Client: How can a small binder cover exposed hydrophobic side chains on two helices while satisfying the charged and polar groups around them? That is the problem at this site on a cyclic phosphodiesterase-like protein from a marine metagenome.

The target is: MSFSAWLIPEEKHSGQLQELINRLSQENNSSEFPPHCSLLTQIQNFSAIPIEKIDFFCSHTKTVKLNILNIMGGDTLYKSLYIQFIRDDSILEFQQIFSNLFKNREPYRFDPHLSLMYKIVSAEKQKRIISEISLPDHINFDCISIVNTGEIIEGWEIVHNQKLSE

The starting minibinder is: KKLSPEEREKYLKEILKAFSLDDPEYLDNDDFFTARFIENFGRRLSGEYGEAFLEAFREFQGNPEEFRKYLKELL

Computed backbone of the complex, before any changes:
Amino acid sequence: MSFSAWLIPEEKHSGQLQELINRLSQENNSSEFPPHCSLLTQIQNFSAIPIEKIDFFCSHTKTVKLNILNIMGGDTLYKSLYIQFIRDDSILEFQQIFSNLFKNREPYRFDPHLSLMYKIVSAEKQKRIISEISLPDHINFDCISIVNTGEIIEGWEIVHNQKLSE
Amino acid sequence: KKLSPEEREKYLKEILKAFSLDDPEYLDNDDFFTARFIENFGRRLSGEYGEAFLEAFREFQGNPEEFRKYLKELL
């Protein structure tokens, strides 16, 4: 079992992002997935997830604005084509505080990004795809979700949602 | 800016609990609990919680060690 904690885009962003993810996935024969920015991954058991603390965290925390740096290509499956967000201290500290709600977990190297496609393709194809995408300056996130992220992407299931405040 | 001392302490205790900042590894970590962290964190808090947290910090003239010591006494 492998659980993740995700920041979820506001509705006004998520529709357009989902359409983009679906188009790229269909064009490249890869699995579709919900738009998200991972805060934590590889949480082994649901019993290790502090649901009450997460809900309390969300009720006292504003919605999150992440400024887009650019779209990047990578060489790993789950980070192969993605929106890179600017790594300012505020978002890094946000993630650190959130992660401290969890006890005895493996270290996670947080790099704020939102994947657009789970398919490793050539650098030339990455550049072509990137040149065709238009994005706003930022994405607002208003929810934290706990997700069962198993090996089969189509079986990924949100098991808990909590809205951030305001 | 018009919080009574009692209201402010109530909000501060709730913040410490909500974000697990009552953990000694946090409050005793000088490299983590800096003035920059305190200001960034306070700005992310919703509504009057943010105002209470930042007003309290300013009362200690932005000194993170004195503010951290005060927070530990609230616990």

Consultant: We can compare each mutant of the binder with the template, the best design so far. All structures and binding outcomes here are computed predictions, not measurements.

Client: What does Y26F do in the binder's second helix?

Consultant: It gives a far better predicted binder and becomes the template. Tyr26 hydrogen-bonds to target Asn100. Phe26 gives up that bond but lies against target Gln96, Ile97 and Asn100, while binder Asp23 bonds to Asn100 instead. A plain ring probably suits this partly hydrophobic surface better.

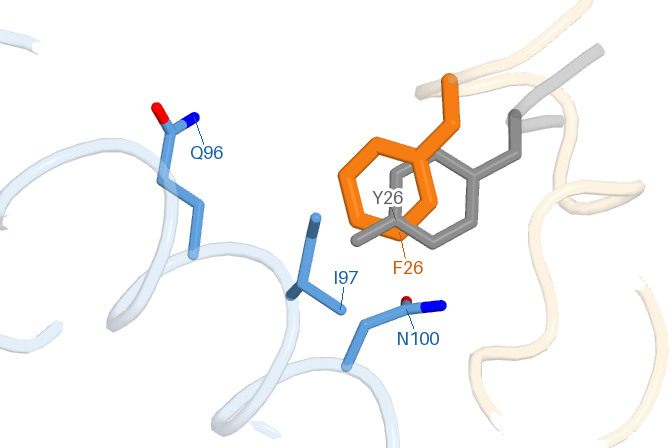
Y26F is shown with the old side chain gray, the new one orange, and target Gln96, Ile97 and Asn100 blue. Only one of the repeated predictions is pictured each time, with dashes for its possible hydrogen bonds; the discussion ignores those that don't recur across predictions.

Client: And A18E, in the first helix?

Consultant: Predicted binding is essentially unchanged, so the template stays. Both side chains touch target Phe56. New hydrogen bonds to target Lys53 may offset binder Phe19 losing target His60 and Ile97.

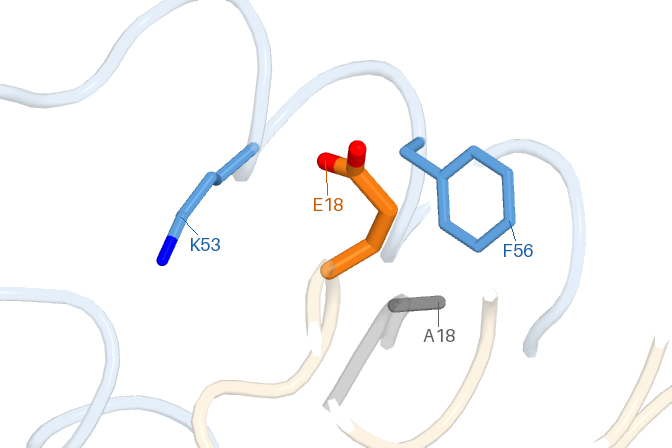
A18E is shown beside target Lys53 and Phe56.

Client: What about S20N+F37R+F41H?

Consultant: This is predicted to improve binding, and all three carry forward. Loop residue Ser20 only grazes the target, whereas Asn20 hydrogen-bonds to its Lys53, Asn100 and Leu101. In the binder's third helix, Arg37 forms a salt bridge with target Asp89, and His41 hydrogen-bonds to target Glu93. Polar groups plausibly suit this acidic patch better than phenylalanines, though no substitution earns individual credit.

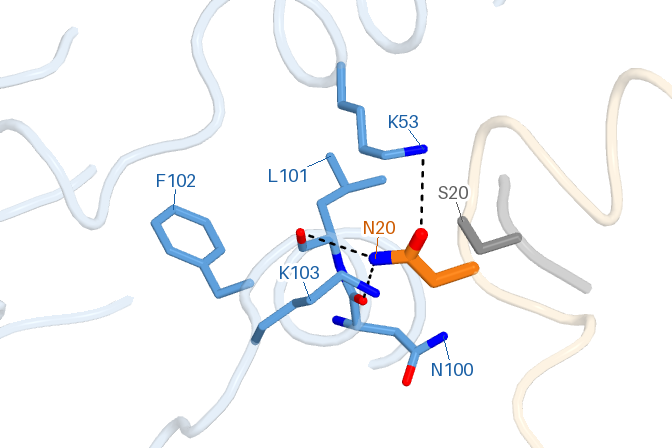
S20N is shown among target Lys53, Asn100 and Leu101.

Client: How does F19Y+N40R fare?

Consultant: It is expected to reduce affinity sharply. Arg40 gains salt bridges with target Asp89 and Glu93, but Tyr19 loses Phe19's contacts with target Phe56 and Leu101 and its backbone bond to target Asn100. The hydroxyl may fit this hydrophobic patch poorly, although Arg40 could share the blame.

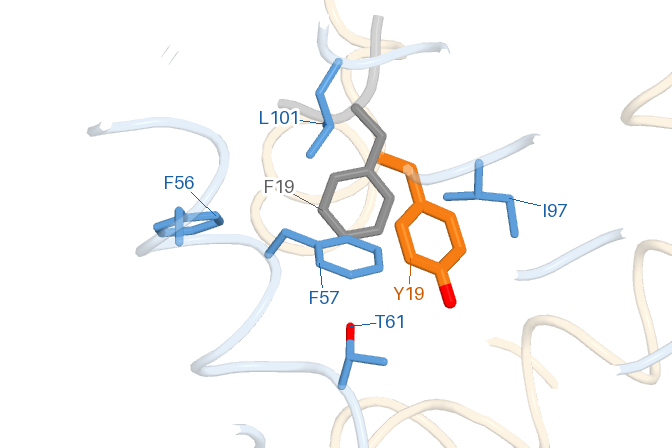
F19Y is shown with target Phe56, Phe57, Ile97 and Leu101.

Client: And F19I alone?

Consultant: It is a far poorer predicted binder, with no reliable placement on the target. Phe19 spans target Phe56, Phe57, Ile97 and Leu101, and a shorter, branched side chain probably cannot bridge both helices.

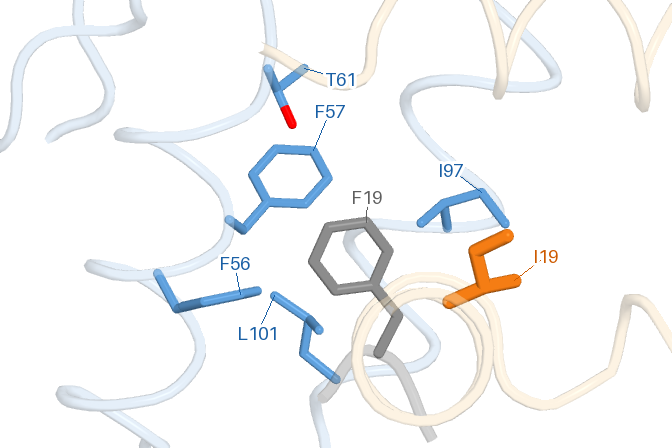
F19I is laid onto the template's pose near target Phe56, Phe57, Ile97 and Leu101.

Client: What happens with Y49W in the fourth helix?

Consultant: It is far inferior by the score, and its docking is uncertain. Tyr49 rests against target Phe56 and His60, where the larger indole may not fit.

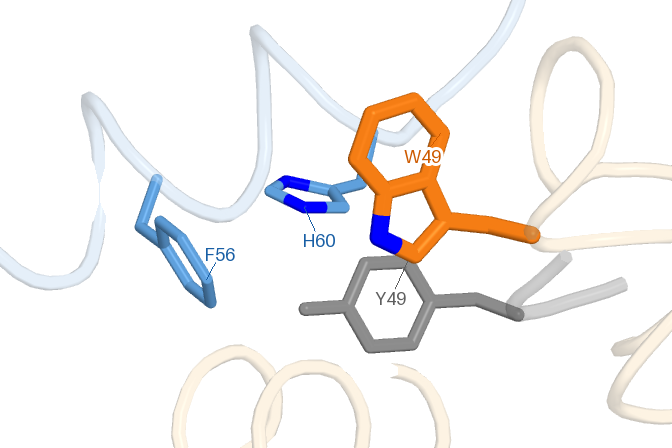
Y49W is shown beside target Phe56 and His60.

Client: What about R8Q+R37F?

Consultant: The pair is predicted to impair binding greatly. Binder position 8 makes no lasting target contact either way. Phe37 touches target Glu93 and Ile97 but sacrifices the salt bridge to target Asp89. That loss is the likelier cause, though an indirect effect of Gln8 remains possible.

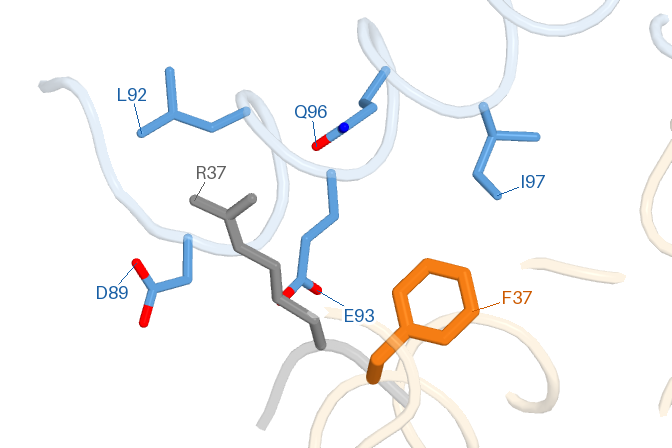
R37F is shown with target Asp89, Glu93 and Ile97.

Client: And N20V+R43E+S46E?

Consultant: Expected affinity falls steeply, and no dependable pose emerges. Valine cannot make Asn20's side-chain hydrogen bonds. Binder Arg43 and Ser46 bond to target Lys62 and His60, respectively, and glutamates there might be repelled by target Glu166. These effects cannot be separated.

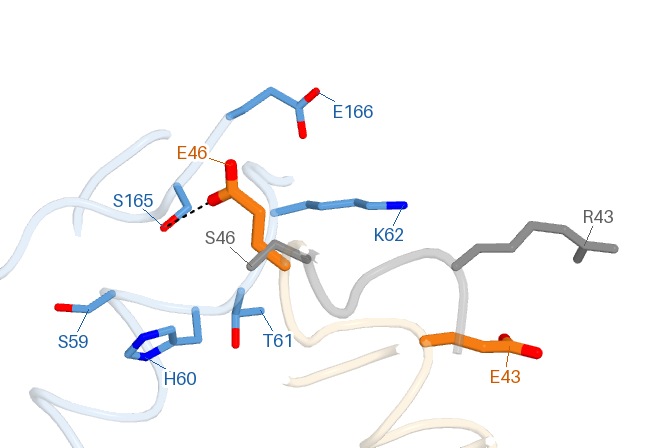
S46E and R43E are shown near target His60, Lys62, Ser165 and Glu166.

Client: How about N20H+R37K?

Consultant: This mutant is a much poorer predicted binder, without a trustworthy placement. Histidine may not match the bonding geometry of Asn20, and lysine keeps Arg37's charge but may reach target Asp89 less well.

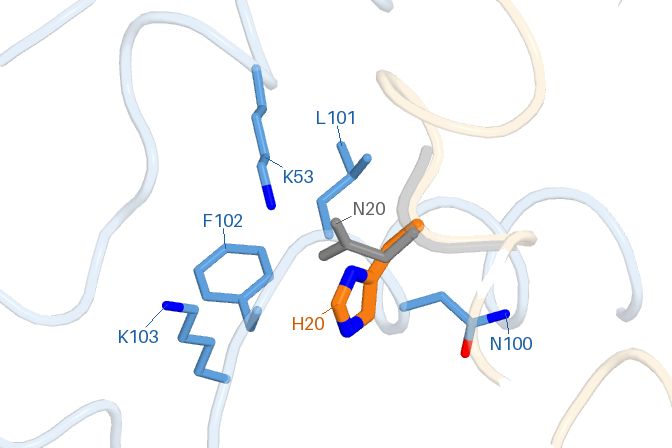
N20H is shown among target Lys53, Asn100 and Leu101.

Client: What does A18L+F26R do?

Consultant: It is predicted to impair binding severely, leaving the pose unresolved. Leucine may crowd target Phe56, which Ala18 touches, while arginine replaces the ring against target Ile97 with a charged chain. Either could be responsible.

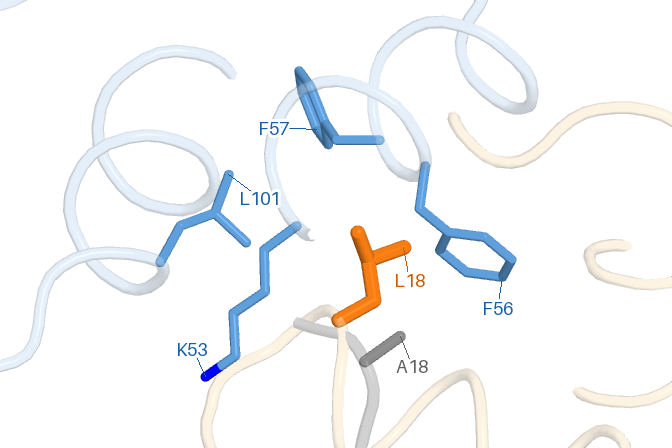
A18L is shown with target Lys53, Phe56, Phe57 and Leu101.

Client: And E14K+A18E?

Consultant: It is superior by the score and becomes the template. Glu14 has no persistent contact in the preceding template, whereas Lys14 joins Glu18 against target Phe56. Opposite charges one turn apart might also steady the binder's helix. A18E alone is neutral on an earlier template, suggesting that Lys14 or the pairing matters.

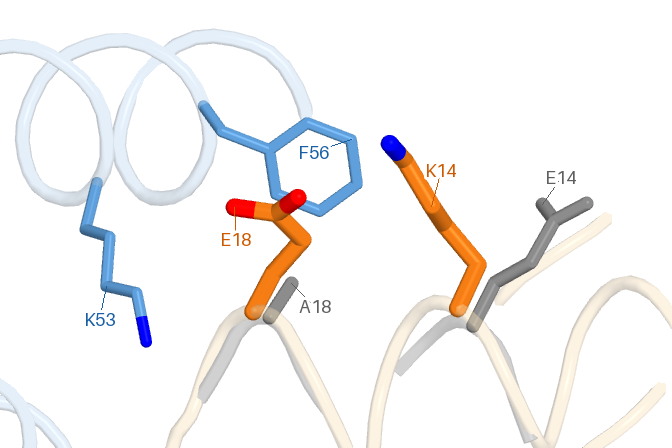
A18E and E14K are shown beside target Lys53 and Phe56.

Client: What about F19W+N20S+R44K?

Consultant: It is expected to reduce affinity greatly, and its placement is unreliable. Binder Arg44 touches target Thr61 and Phe94, hydrogen-bonds to target Ser90 and pairs with target Glu93. Lysine probably cannot do all that, but the bulkier Trp19 or shorter Ser20 could also be at fault.

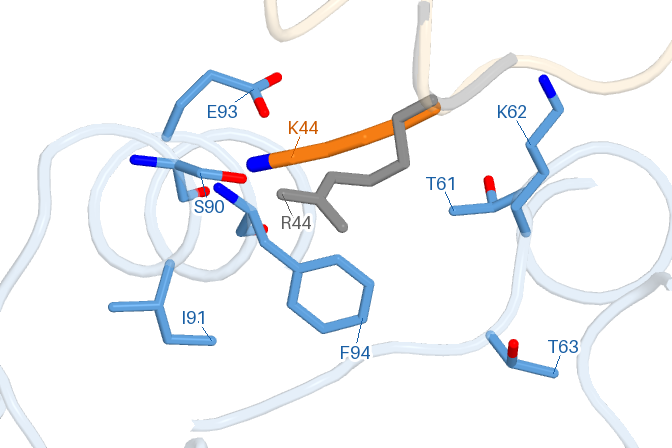
R44K is laid onto the template's pose near target Thr61, Ser90, Glu93 and Phe94.

Client: How does N20D+F26Y+R37F compare?

Consultant: It is far inferior by the score, with no settled pose. Aspartate lacks the amide that lets Asn20 donate hydrogen bonds to the target backbone. The other substitutions restore a previously disfavored hydroxyl and remove the charge facing target Asp89, so all three may contribute.

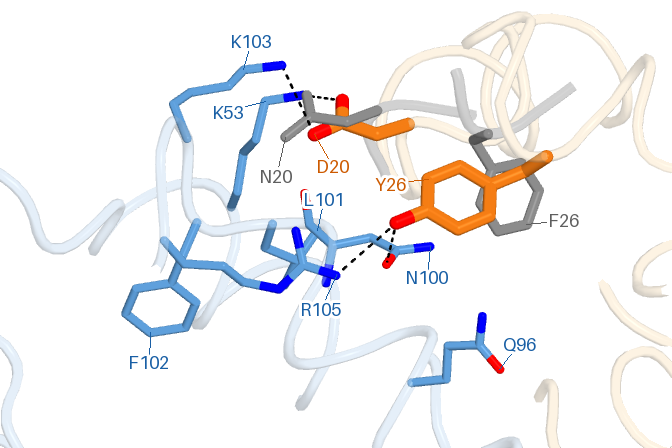
N20D and F26Y are shown with target Lys53, Gln96, Asn100 and Leu101.

Client: And E18D+F19S?

Consultant: This is a far poorer predicted binder that cannot be placed with confidence. Serine presumably leaves Phe19's hydrophobic patch uncovered, and aspartate offers target Phe56 a shorter chain than Glu18 does.

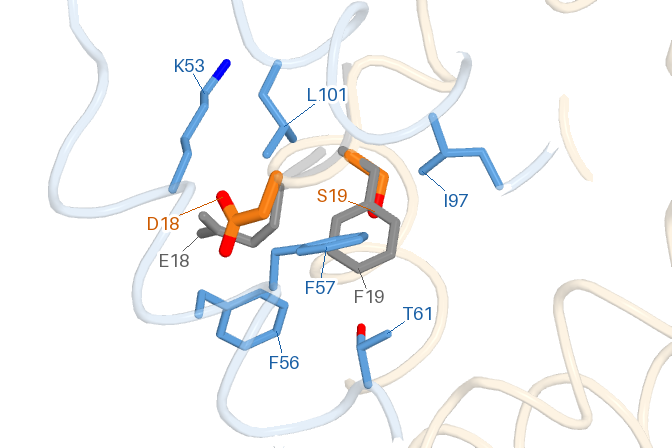
F19S and E18D are shown near target Phe56, Phe57, Ile97 and Leu101.

Client: What happens with N40D+R44T+L45I?

Consultant: It is predicted to impair binding heavily. Thr44 keeps the backbone bond to target Lys62 but loses Arg44's other contacts. Asp40 puts negative charge near target Asp89, whose salt bridge to binder Arg37 shifts to target Glu93. Binder position 45 stays peripheral, making the other two likelier causes.

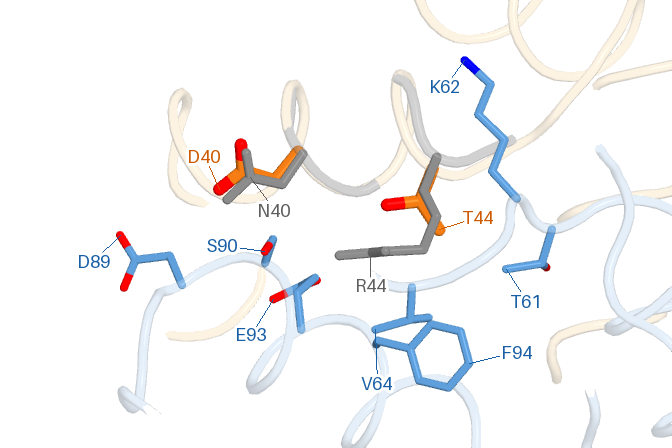
R44T and N40D are shown with target Lys62, Asp89, Ser90 and Glu93.

Client: What about E18R+F26I?

Consultant: By the score, it is much inferior. Arg18 still touches target Phe56, but binder Lys14 no longer does, perhaps through charge repulsion. Ile26 keeps target Asn100 but loses Ile97. Either loss might matter.

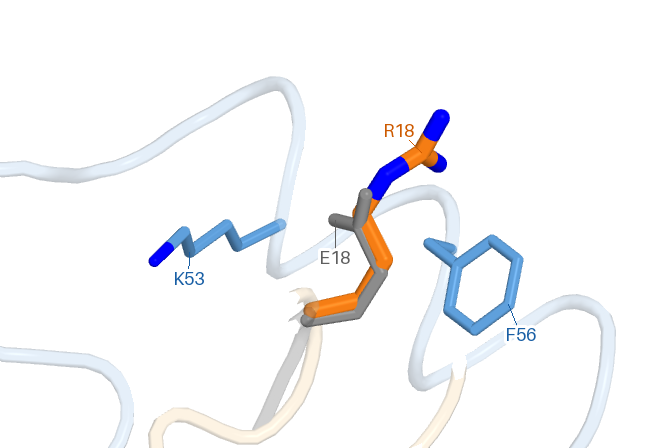
E18R is shown beside target Lys53 and Phe56.

Client: And E18N by itself?

Consultant: It is expected to reduce affinity sharply, with no reliable pose. Glu18's contact with target Phe56 hardly explains so large an effect. Since alanine and glutamate are both tolerated, asparagine's weaker helix preference is one possibility.

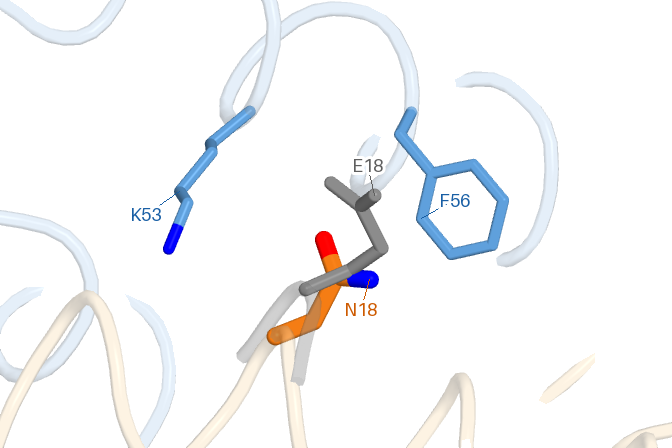
E18N is laid onto the template's pose beside target Lys53 and Phe56.

Client: How does F26V+S46Q fare?

Consultant: It is a much poorer predicted binder. Val26 loses target Ile97 and only brushes Asn100. Gln46 reaches target Ser165 and keeps the backbone pairing with target His60, but loses Ser46's additional bond to that backbone. Both changes may contribute.

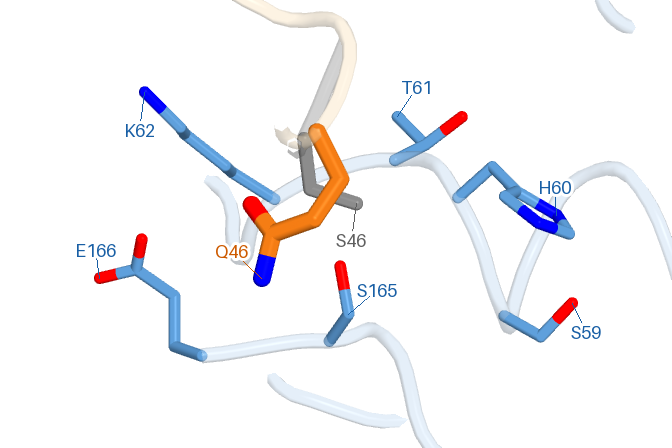
S46Q is shown near target His60, Lys62 and Ser165.

Client: Which design comes out best overall?

Consultant: The one carrying E14K+A18E+S20N+Y26F+F37R+F41H, a far better predicted binder than the start, with a confidently modelled interface.

Its sequence is: KKLSPEEREKYLKKILKEFNLDDPEFLDNDDFFTARRIENHGRRLSGEYGEAFLEAFREFQGNPEEFRKYLKELL

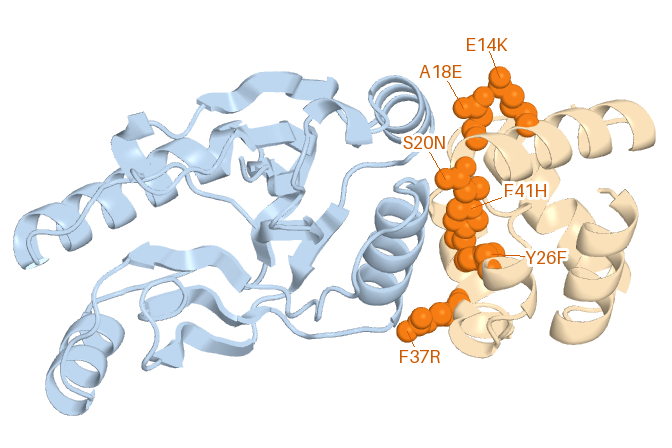
The final complex is shown with the target pale blue, the binder pale orange, and side chains that differ from the start as orange spheres.

Client: So what does this target want from a binder?

Consultant: The predictions favor an aromatic center with a matched polar rim. Binder Phe19 bridges the target's two helices, Phe26 covers target Ile97, and Tyr49, Lys14 and Glu18 surround target Phe56. Binder Asn20 and Ser46 hydrogen-bond to the target backbone, while Arg37, His41 and Arg44 complement target Asp89 and Glu93.

They disfavor isoleucine at binder position 19, tryptophan at 49, asparagine at 18 and a hydroxyl on the ring at 26. Less certainly, because the substitutions come in groups, they argue against shrinking Phe26, replacing Asn20, Arg37 or Arg44 even with similar residues, and placing negative charge beside the target's acidic patch.